A binder to this site on a flavoprotein domain-containing protein from Actinomycetes has to satisfy two kinds of chemistry at once. The exposed edge of a β-strand needs backbone hydrogen-bond partners, while the surfaces on either side are largely hydrophobic, interrupted by charged and polar side chains.

Target sequence: MLYPVVCAAPPARHIDELVEFLHQAGWCICVIPTPRAASWIDHHVLEQRTGYPIRHDHRLPGDPDSLPRADAVAVVPATFNTINKWAAGISDTFALGILNEAIGLEIPVVVRHHTSLGSRVVQAVARSL

Starting 63-residue minibinder: MRVLTLAQVAERFRQGPPRGETFVILPPGASPETRRERARLSEIISRVFDRVDRELAAEAAAQ

In silico complex, binder last:
């Protein structure tokens, strides 16, 4: 069982392609978007392809107190905001709760750094000084 | 496969150059089988997102 945590960056729009390749490799997948990433992905398509509901809020009725045993977690794509919150131990979203639990349970996590177009804009402004 | 701690991943993000990289946070006692499976997972993720990142970068450069 693999939990891809999907952050709000342009590559998130292609998460369905990753799901297909991971299924072909034999993974069972439940996609976990951050709150902002929830609007970047097609929930209907992903629920049909994975066979699992999109999990983004642990406050919903019927949500388990703990997830089924995960074999792996991924952060795909990872954003600066999510990585910083995670490294600080912040657990204020369902996605961050999964990431912090994975560290505590010693579950391996794969992190994909996203290409930061926003960083290029900040760097361009800085170069003018 | 780049194996880092969470703290090392966070520091990499703070250093700022935007590159599509894939890291693995792996417990110290991970079995050889676990290491191989995570290397395969990392390869799949890298292949998909290396192409996606190139397409997005090409679109931005073409503006």
């Amino acid at each position: 069982m693999l939990y891809p945590v999907v952050c709000a960056a342009p590559p998130a729009r292609h998460i369905d392609e990753l799901v297909e390749f991971l299924h072909q490799a034999g993974w069972c997948i439940c996609v976990i978007p951050t709150p902002r990433a929830a609007s970047w992905i097609d929930h209907h398509v992903l629920e049909q392809r994975t066979g699992y509901p999109i999990r983004h809020d642990h406050r919903l009725p019927g949500d388990p107190d703990s997830l089924p045993r995960a074999d792996a977690v991924a952060v795909v794509p990872a954003t600066f905001n999510t990585i910083n919150k995670w490294a600080a131990g912040i657990s204020d979203t369902f996605a961050l709760g999964i990431l912090n639990e994975a560290i505590g349970l010693e579950i391996p996590v794969v992190v994909r750094h996203h290409t930061s177009l926003g960083s290029r804009v900040v760097q361009a402004v800085a170069r003018s000084l | 496969m780049r194996v880092l701690t969470l703290a090392q991943v966070a520091e990499r993000f703070r250093q700022g150059p935007p590159r599509g990289e894939t890291f693995v946070i792996l417990p110290p006692g991970a079995s050889p089988e676990t290491r191989r499976e995570r290397a395969r997972l990392s390869e799949i993720i890298s292949r998909v997102f290396d192409r996606v990142d190139r397409e997005l970068a090409a679109e931005a450069a073409a503006q």

All structures and outcomes described here were computed, and none was measured in an experiment.

In the starting model, binder residues 21 to 25 ran along the target's strand, pairing with its Val109, Val111 and His113. The binder's first helix lay against the target's Phe80, Ile83 and Trp86. Its second helix covered the target's Pro11, Leu18 and Val110 and offered two aspartates to Arg112. A script chose the substitutions, making each variant from the working design, the best up to that point, and comparing the two.

## Variant 1: position 17

Changing proline 17 to alanine was neither favored nor disfavored by the calculation. Both residues only grazed the target's His113 from a binder loop, so there was apparently little to lose. The starting sequence remained the working design.

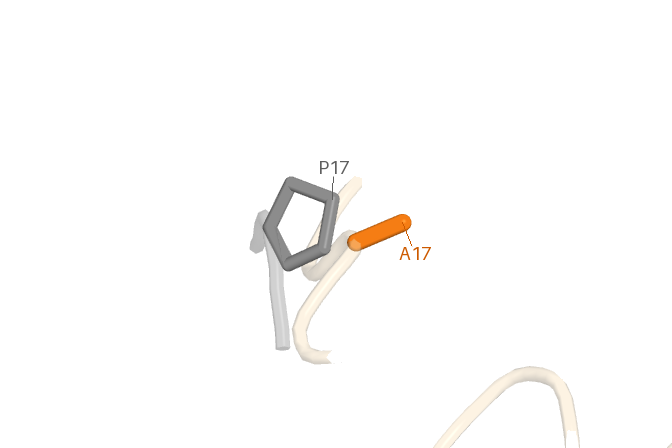
Proline 17 to alanine, with no target residue near enough to draw; close-ups show old side chains in gray, new ones in orange and target residues in blue. Only one of the repeated predictions is pictured each time, with dashes for its possible hydrogen bonds; the discussion ignores those that don't recur across predictions.

## Variant 2: positions 23, 44 and 50

The combination of phenylalanine 23 to valine, isoleucine 44 to aspartate and aspartate 50 to serine was disfavored. Val23 kept the backbone hydrogen bond to the target's Val111 and packed against it. In the second helix, however, Asp44 gave up isoleucine's contact with the target's Leu22, and Ser50 could not replace the salt bridge to Arg112. The binder shifted and lost its backbone bond to the target's His113. Either helix substitution could have contributed.

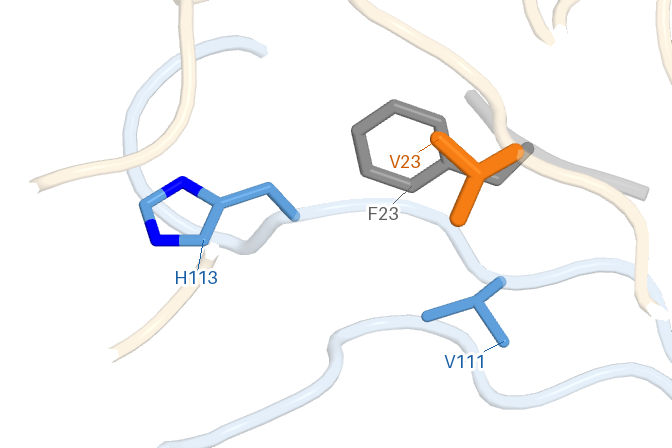
Phenylalanine 23 to valine, beside the target's Val111 and His113.

## Variant 3: positions 23, 26 and 41

The calculation strongly disfavored phenylalanine 23 to glutamine with leucine 26 to phenylalanine and leucine 41 to phenylalanine. These positions had engaged the target's Val111, Pro108, and Leu2 and Val110, respectively. A ring at 41 may have crowded the space under the second helix, but the variant could not be placed reliably, so its contacts offered no explanation.

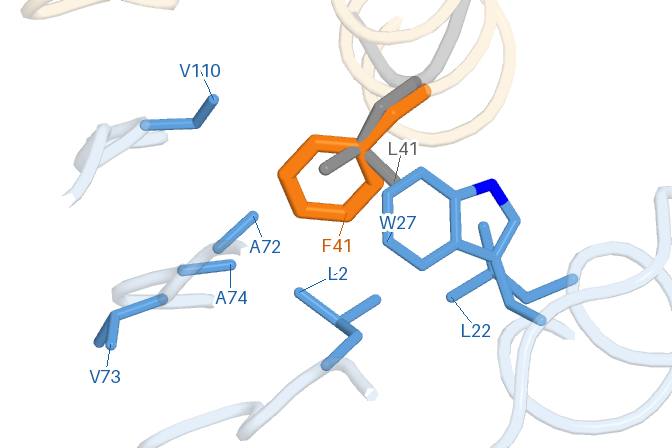
Leucine 41 to phenylalanine, among target residues including Leu2, Trp27 and Val110.

## Variant 4: position 26

On its own, leucine 26 to phenylalanine was disfavored, though less severely than the preceding trio. The ring lay against the target's Pro108 as leucine had, gaining no new partner. Meanwhile the target's Val111 lost contact with binder Phe13 and gained it with Phe23. The extra bulk may have disturbed neighboring packing, though these changes did not clearly account for the result.

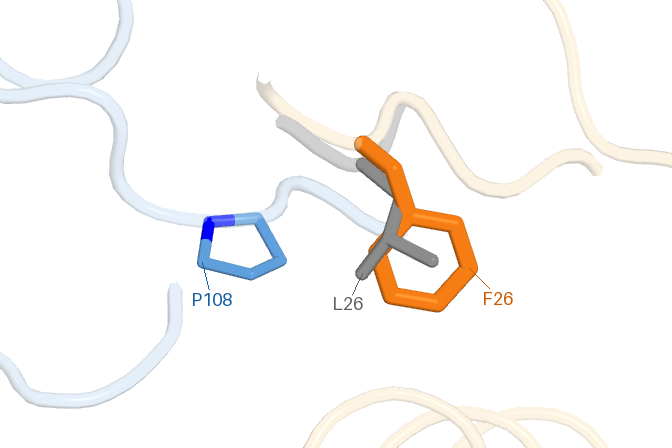
Leucine 26 to phenylalanine, next to the target's Pro108.

## Variant 5: positions 49 and 52

Phenylalanine 49 to methionine, paired with valine 52 to proline, was disfavored by the calculation. Met49 retained the target's Pro11, Leu18, Val76 and Arg112, losing only Pro77. Pro52 lost both of valine's partners, the target's Pro11 and His14. Proline lacks the amide hydrogen needed within a helix, making it the likelier culprit, although it was not tested alone.

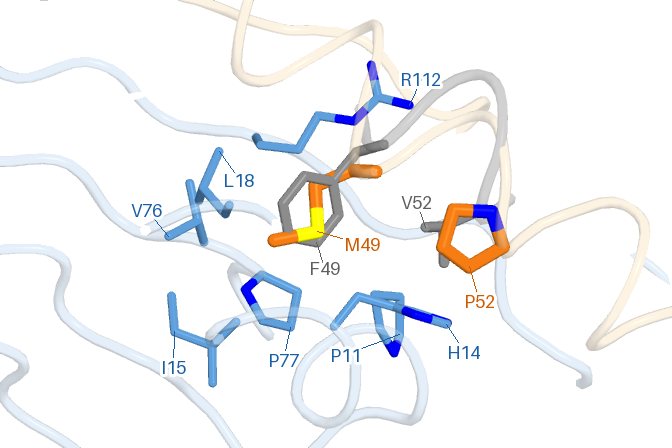
Phenylalanine 49 to methionine and valine 52 to proline, near the target's Pro11, His14, Leu18 and Arg112.

## Variant 6: positions 6, 26 and 53

Also disfavored was leucine 6 to serine with leucine 26 to glutamine and aspartate 53 to glutamate. The small, polar Ser6 no longer reached the target's Trp86, and Gln26 left Pro108. Glu53 preserved the salt bridge to the target's Arg112 but not the hydrogen bond to Thr115. Binder Phe13 also withdrew from the target's Ala78, Thr79 and Val111, suggesting that the first helix had loosened.

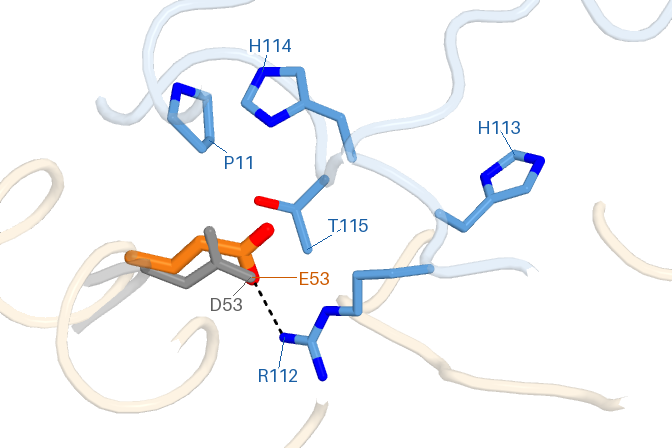
Aspartate 53 to glutamate, near the target's Arg112 and Thr115.

## Variant 7: positions 6 and 45

Two conservative substitutions, leucine 6 to isoleucine and isoleucine 45 to valine, were together disfavored. Ile6 still met the target's Trp86 and Ala87. Val45, one carbon shorter than its predecessor, held the target's Val76 and Arg112 but fell short of Leu18 and Val110. An underfilled hydrophobic hollow is a plausible reason, although a β-branched residue at 6 may also have suited its helix less well.

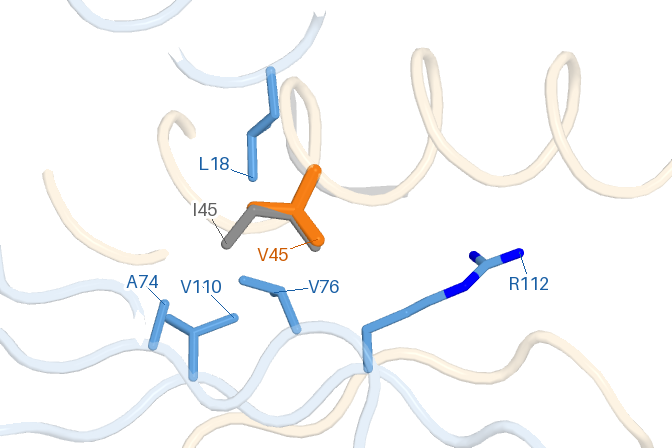
Isoleucine 45 to valine, surrounded by the target's Leu18, Val76, Val110 and Arg112.

## Variant 8: positions 13, 14 and 45

Phenylalanine 13 to methionine, arginine 14 to serine and isoleucine 45 to histidine were strongly disfavored as a set. No dependable binding geometry emerged. Phe13 had nestled among the target's Ala78, Thr79, Phe80, Ile83, Val111 and His113, with binder Arg14 also against Phe80. Removing these side chains while putting a polar ring at 45 probably undermined both helices' interfaces at once.

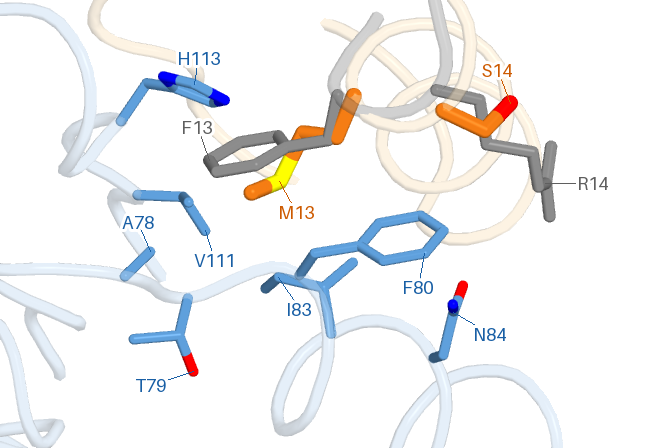
Phenylalanine 13 to methionine and arginine 14 to serine, by the target's Phe80, Ile83, Val111 and His113.

## Variant 9: position 60

The calculation was indifferent to alanine 60 to lysine. Near the end of the second helix, alanine had only brushed the target's Leu117. Lysine brought a positive charge near the target's Arg120, but a flexible, peripheral side chain can presumably tolerate this. The working design was still the starting sequence.

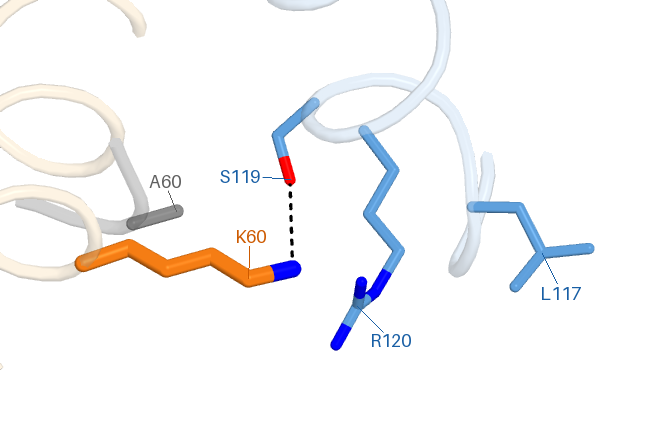
Alanine 60 to lysine, near the target's Leu117, Ser119 and Arg120.

## Variant 10: positions 20, 49 and 52

Glycine 20 to proline, phenylalanine 49 to valine and valine 52 to isoleucine were together favored, and all three entered the working design. Val49 kept only the target's Pro11 and Arg112, while the longer Ile52 added Glu17 to its contacts with Pro11 and His14. Pro20 remained marginal to the interface but may have stiffened the loop before the strand. Elsewhere, binder Pro17, Phe23 and Leu41 gained packing against the target's His113, Val111 and Trp27, respectively, while binder Val9 left Ile83. Credit could not be divided, but the large ring at 49 was dispensable in this setting.

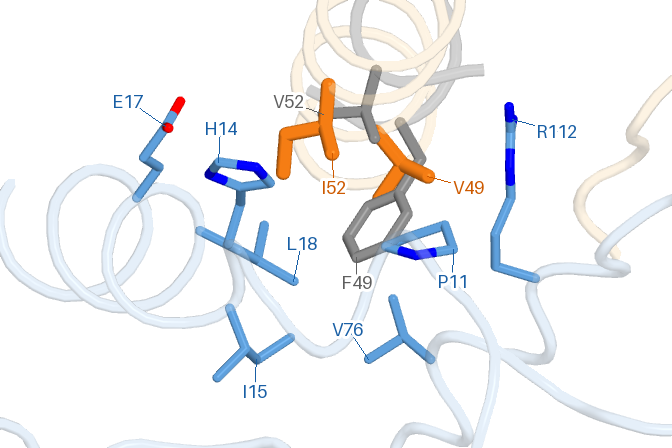
Phenylalanine 49 to valine and valine 52 to isoleucine, facing the target's Pro11, His14, Glu17 and Arg112.

## Variant 11: positions 48 and 56

Valine 48 to threonine with leucine 56 to methionine drew no clear preference and was not kept. Thr48, shaped much like valine, still lay on the target's Leu18 and Phe21, and Met56 still covered Pro10, Pro11 and His14. Binder Asp53 lost its salt bridge to the target's Arg112 without evident cost.

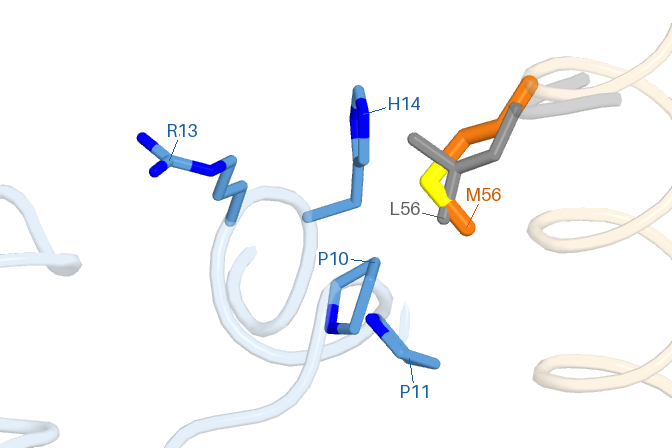
Leucine 56 to methionine, against the target's Pro10, Pro11 and His14.

## Variant 12: positions 23 and 46

The calculation favored phenylalanine 23 to tyrosine with serine 46 to alanine, and both were carried forward. Tyr23 kept its backbone bond and packing with the target's Val111 and extended to His113. Ala46, like serine, hardly met the target's Arg112, but alanine generally stabilizes helices. Either effect could have helped. The salt bridge from binder Asp53 again disappeared, suggesting that it was not essential.

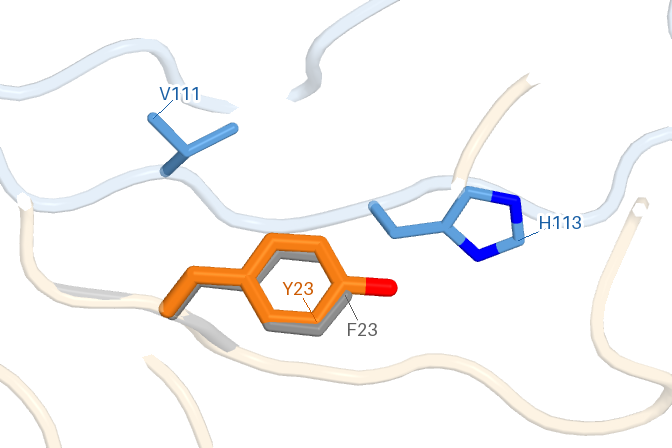
Phenylalanine 23 to tyrosine, alongside the target's Val111 and His113.

## Variant 13: positions 18 and 27

Replacing two loop residues, proline 18 to isoleucine and proline 27 to valine, was strongly disfavored. Position 18 stayed at the fringe of the target's Thr115, while Val27 kept Glu106 but lost Pro108. Binder Leu26 also left the target's Pro108, and binder Arg38 lost Asp71 and Ala72. Despite some new packing by binder Ile25 and Ile44, the result suggested that one or both prolines had held the loops in a useful shape.

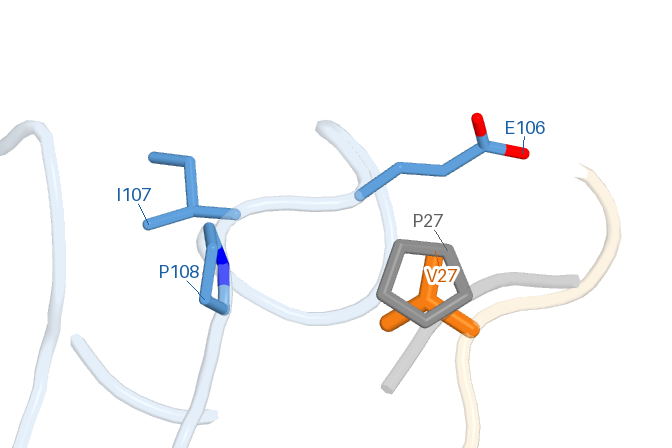
Proline 27 to valine, beside the target's Glu106, Ile107 and Pro108.

## Variant 14: positions 6, 15 and 21

The calculation came down strongly against leucine 6 to isoleucine with glutamine 15 to isoleucine and glutamate 21 to tyrosine. Tyr21 kept the backbone bond to the target's His113 and added packing on Thr115, while Ile15 lost glutamine's faint contact with Gln123 and Arg127. The binder repositioned: Ile6 moved from the target's Trp86 and Ala87 to His113 and Val122, and Phe13 left Ala78, Thr79 and Phe80. This displacement probably explained the penalty. Ile6 had stayed put in variant 7, so it was unlikely to be the sole cause.

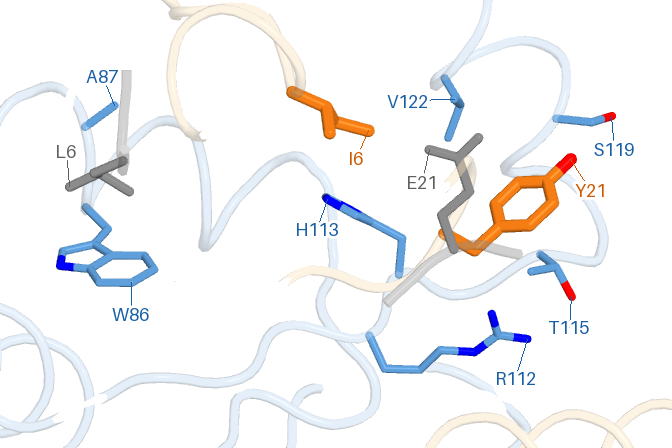
Glutamate 21 to tyrosine and leucine 6 to isoleucine, with the target's Trp86, His113, Thr115 and Val122.

## Variant 15: positions 15 and 23

Glutamine 15 to arginine, combined with tyrosine 23 to phenylalanine, was disfavored. Phe23 held the target's Val111 but no longer packed against His113. Arg15 made no lasting contact where glutamine had skimmed the target's Gln123 and Arg127. The outcome was consistent with a benefit from tyrosine, although repulsion from that target arginine could also have contributed.

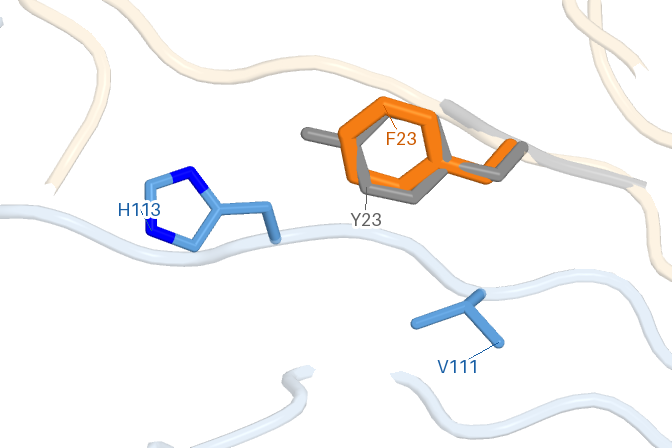
Tyrosine 23 to phenylalanine, by the target's Val111 and His113.

## Variant 16: position 38

Arginine 38 to methionine was favored by the calculation and joined the working design. Arginine had hydrogen-bonded to the backbone of the target's Asp71 while lying across Ala72 and Pro108. Methionine surrendered that bond, kept both packing partners and added the target's Trp27, which binder Glu37 now touched too. Binder Leu26 lost the target's Pro108. A flexible, uncharged side chain appeared to suit this nonpolar patch better than a charged one.

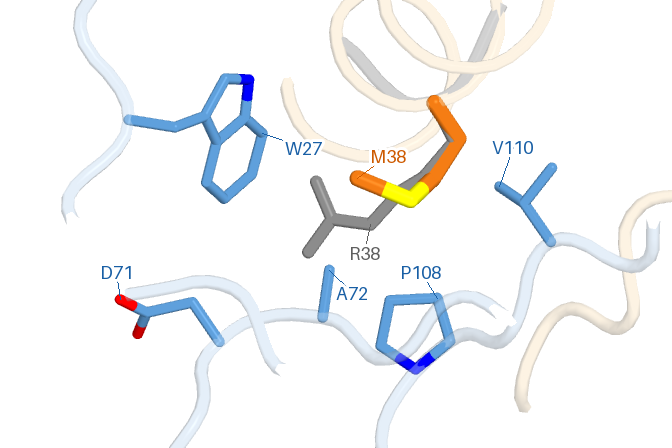
Arginine 38 to methionine, among the target's Trp27, Asp71, Ala72 and Pro108.

## Variant 17: positions 34, 50 and 52

Threonine 34 to valine, aspartate 50 to glutamate and isoleucine 52 to methionine were jointly disfavored. Position 34 remained at the margin of the target's Pro108. Glu50 kept the negative charge yet lost the salt bridge to the target's Arg112, suggesting that length mattered as well. Met52 moved off the target's Pro11, keeping His14 and reaching Glu17 and Leu18. Either loss might explain the outcome.

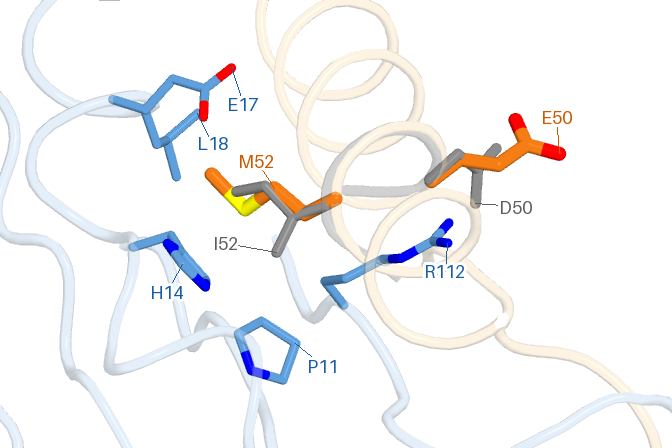
Isoleucine 52 to methionine and aspartate 50 to glutamate, near the target's Pro11, His14, Leu18 and Arg112.

## Variant 18: position 25

The single substitution isoleucine 25 to alanine was strongly disfavored. The backbone bond to the target's Val109 survived, but the packing against Trp86 vanished, and binder Arg14 also lost the target's Phe80. Strand pairing alone evidently did not suffice. Isoleucine probably both covered the tryptophan and supported the strand's extended conformation.

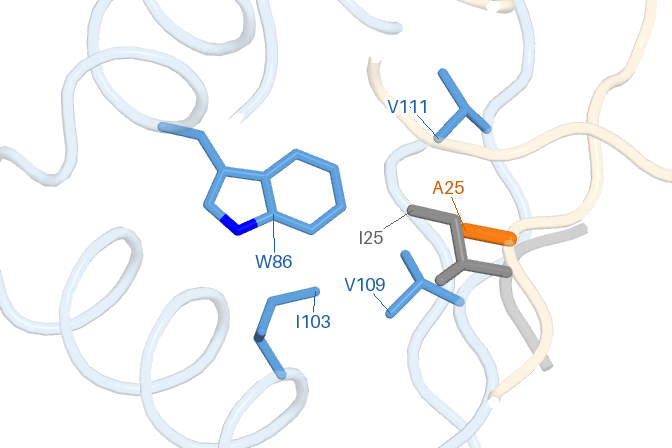
Isoleucine 25 to alanine, facing the target's Trp86, Ile103, Val109 and Val111.

## What the target wants from a binder

The best design was variant 16, strongly favored over the start and with a confidently predicted interface. Its new residues were Pro20, Tyr23, Met38, Ala46, Val49 and Ile52.

Final sequence: MRVLTLAQVAERFRQGPPRPETYVILPPGASPETRREMARLSEIIARVVDRIDRELAAEAAAQ

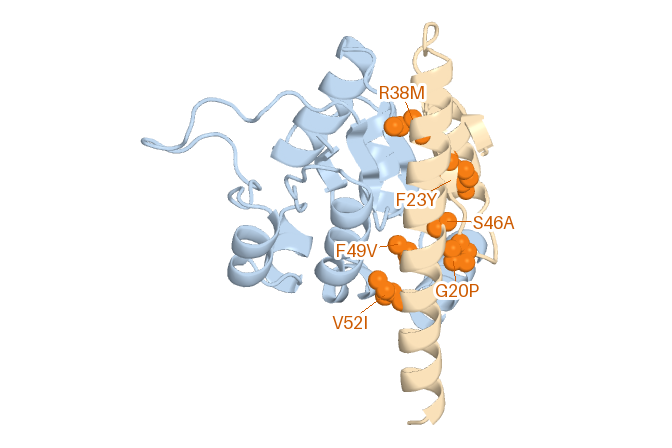
The final complex, with the target in pale blue, the binder in pale orange and side chains that differ from the start as orange spheres.

The predictions favored a binder strand pairing through positions 21, 23 and 25 with the target's His113, Val111 and Val109, backed by side-chain packing. The clearest single-position evidence supported isoleucine at 25 against the target's Trp86, methionine at 38 against Trp27, Ala72 and Pro108, and leucine over phenylalanine at 26.

Other preferences were inferred from combined substitutions. On the binder's strand, tyrosine at 23 reached the target's His113. In the first helix, the predictions supported leucine at 6 against the target's Trp86 and phenylalanine at 13 beside Phe80 and Ile83. In the second, they supported aliphatic residues at 41, 45, 49 and 52, covering the target's surface from Trp27 and Val110 to Pro11, with aspartate at 50 to meet Arg112. Binder positions 17, 48, 56 and 60 tolerated the changes tried.

The calculations argued against shrinking the side chains at 25 and 45, putting polar residues at 6 or 45, placing proline within the second helix, and removing the pair of loop prolines at 18 and 27.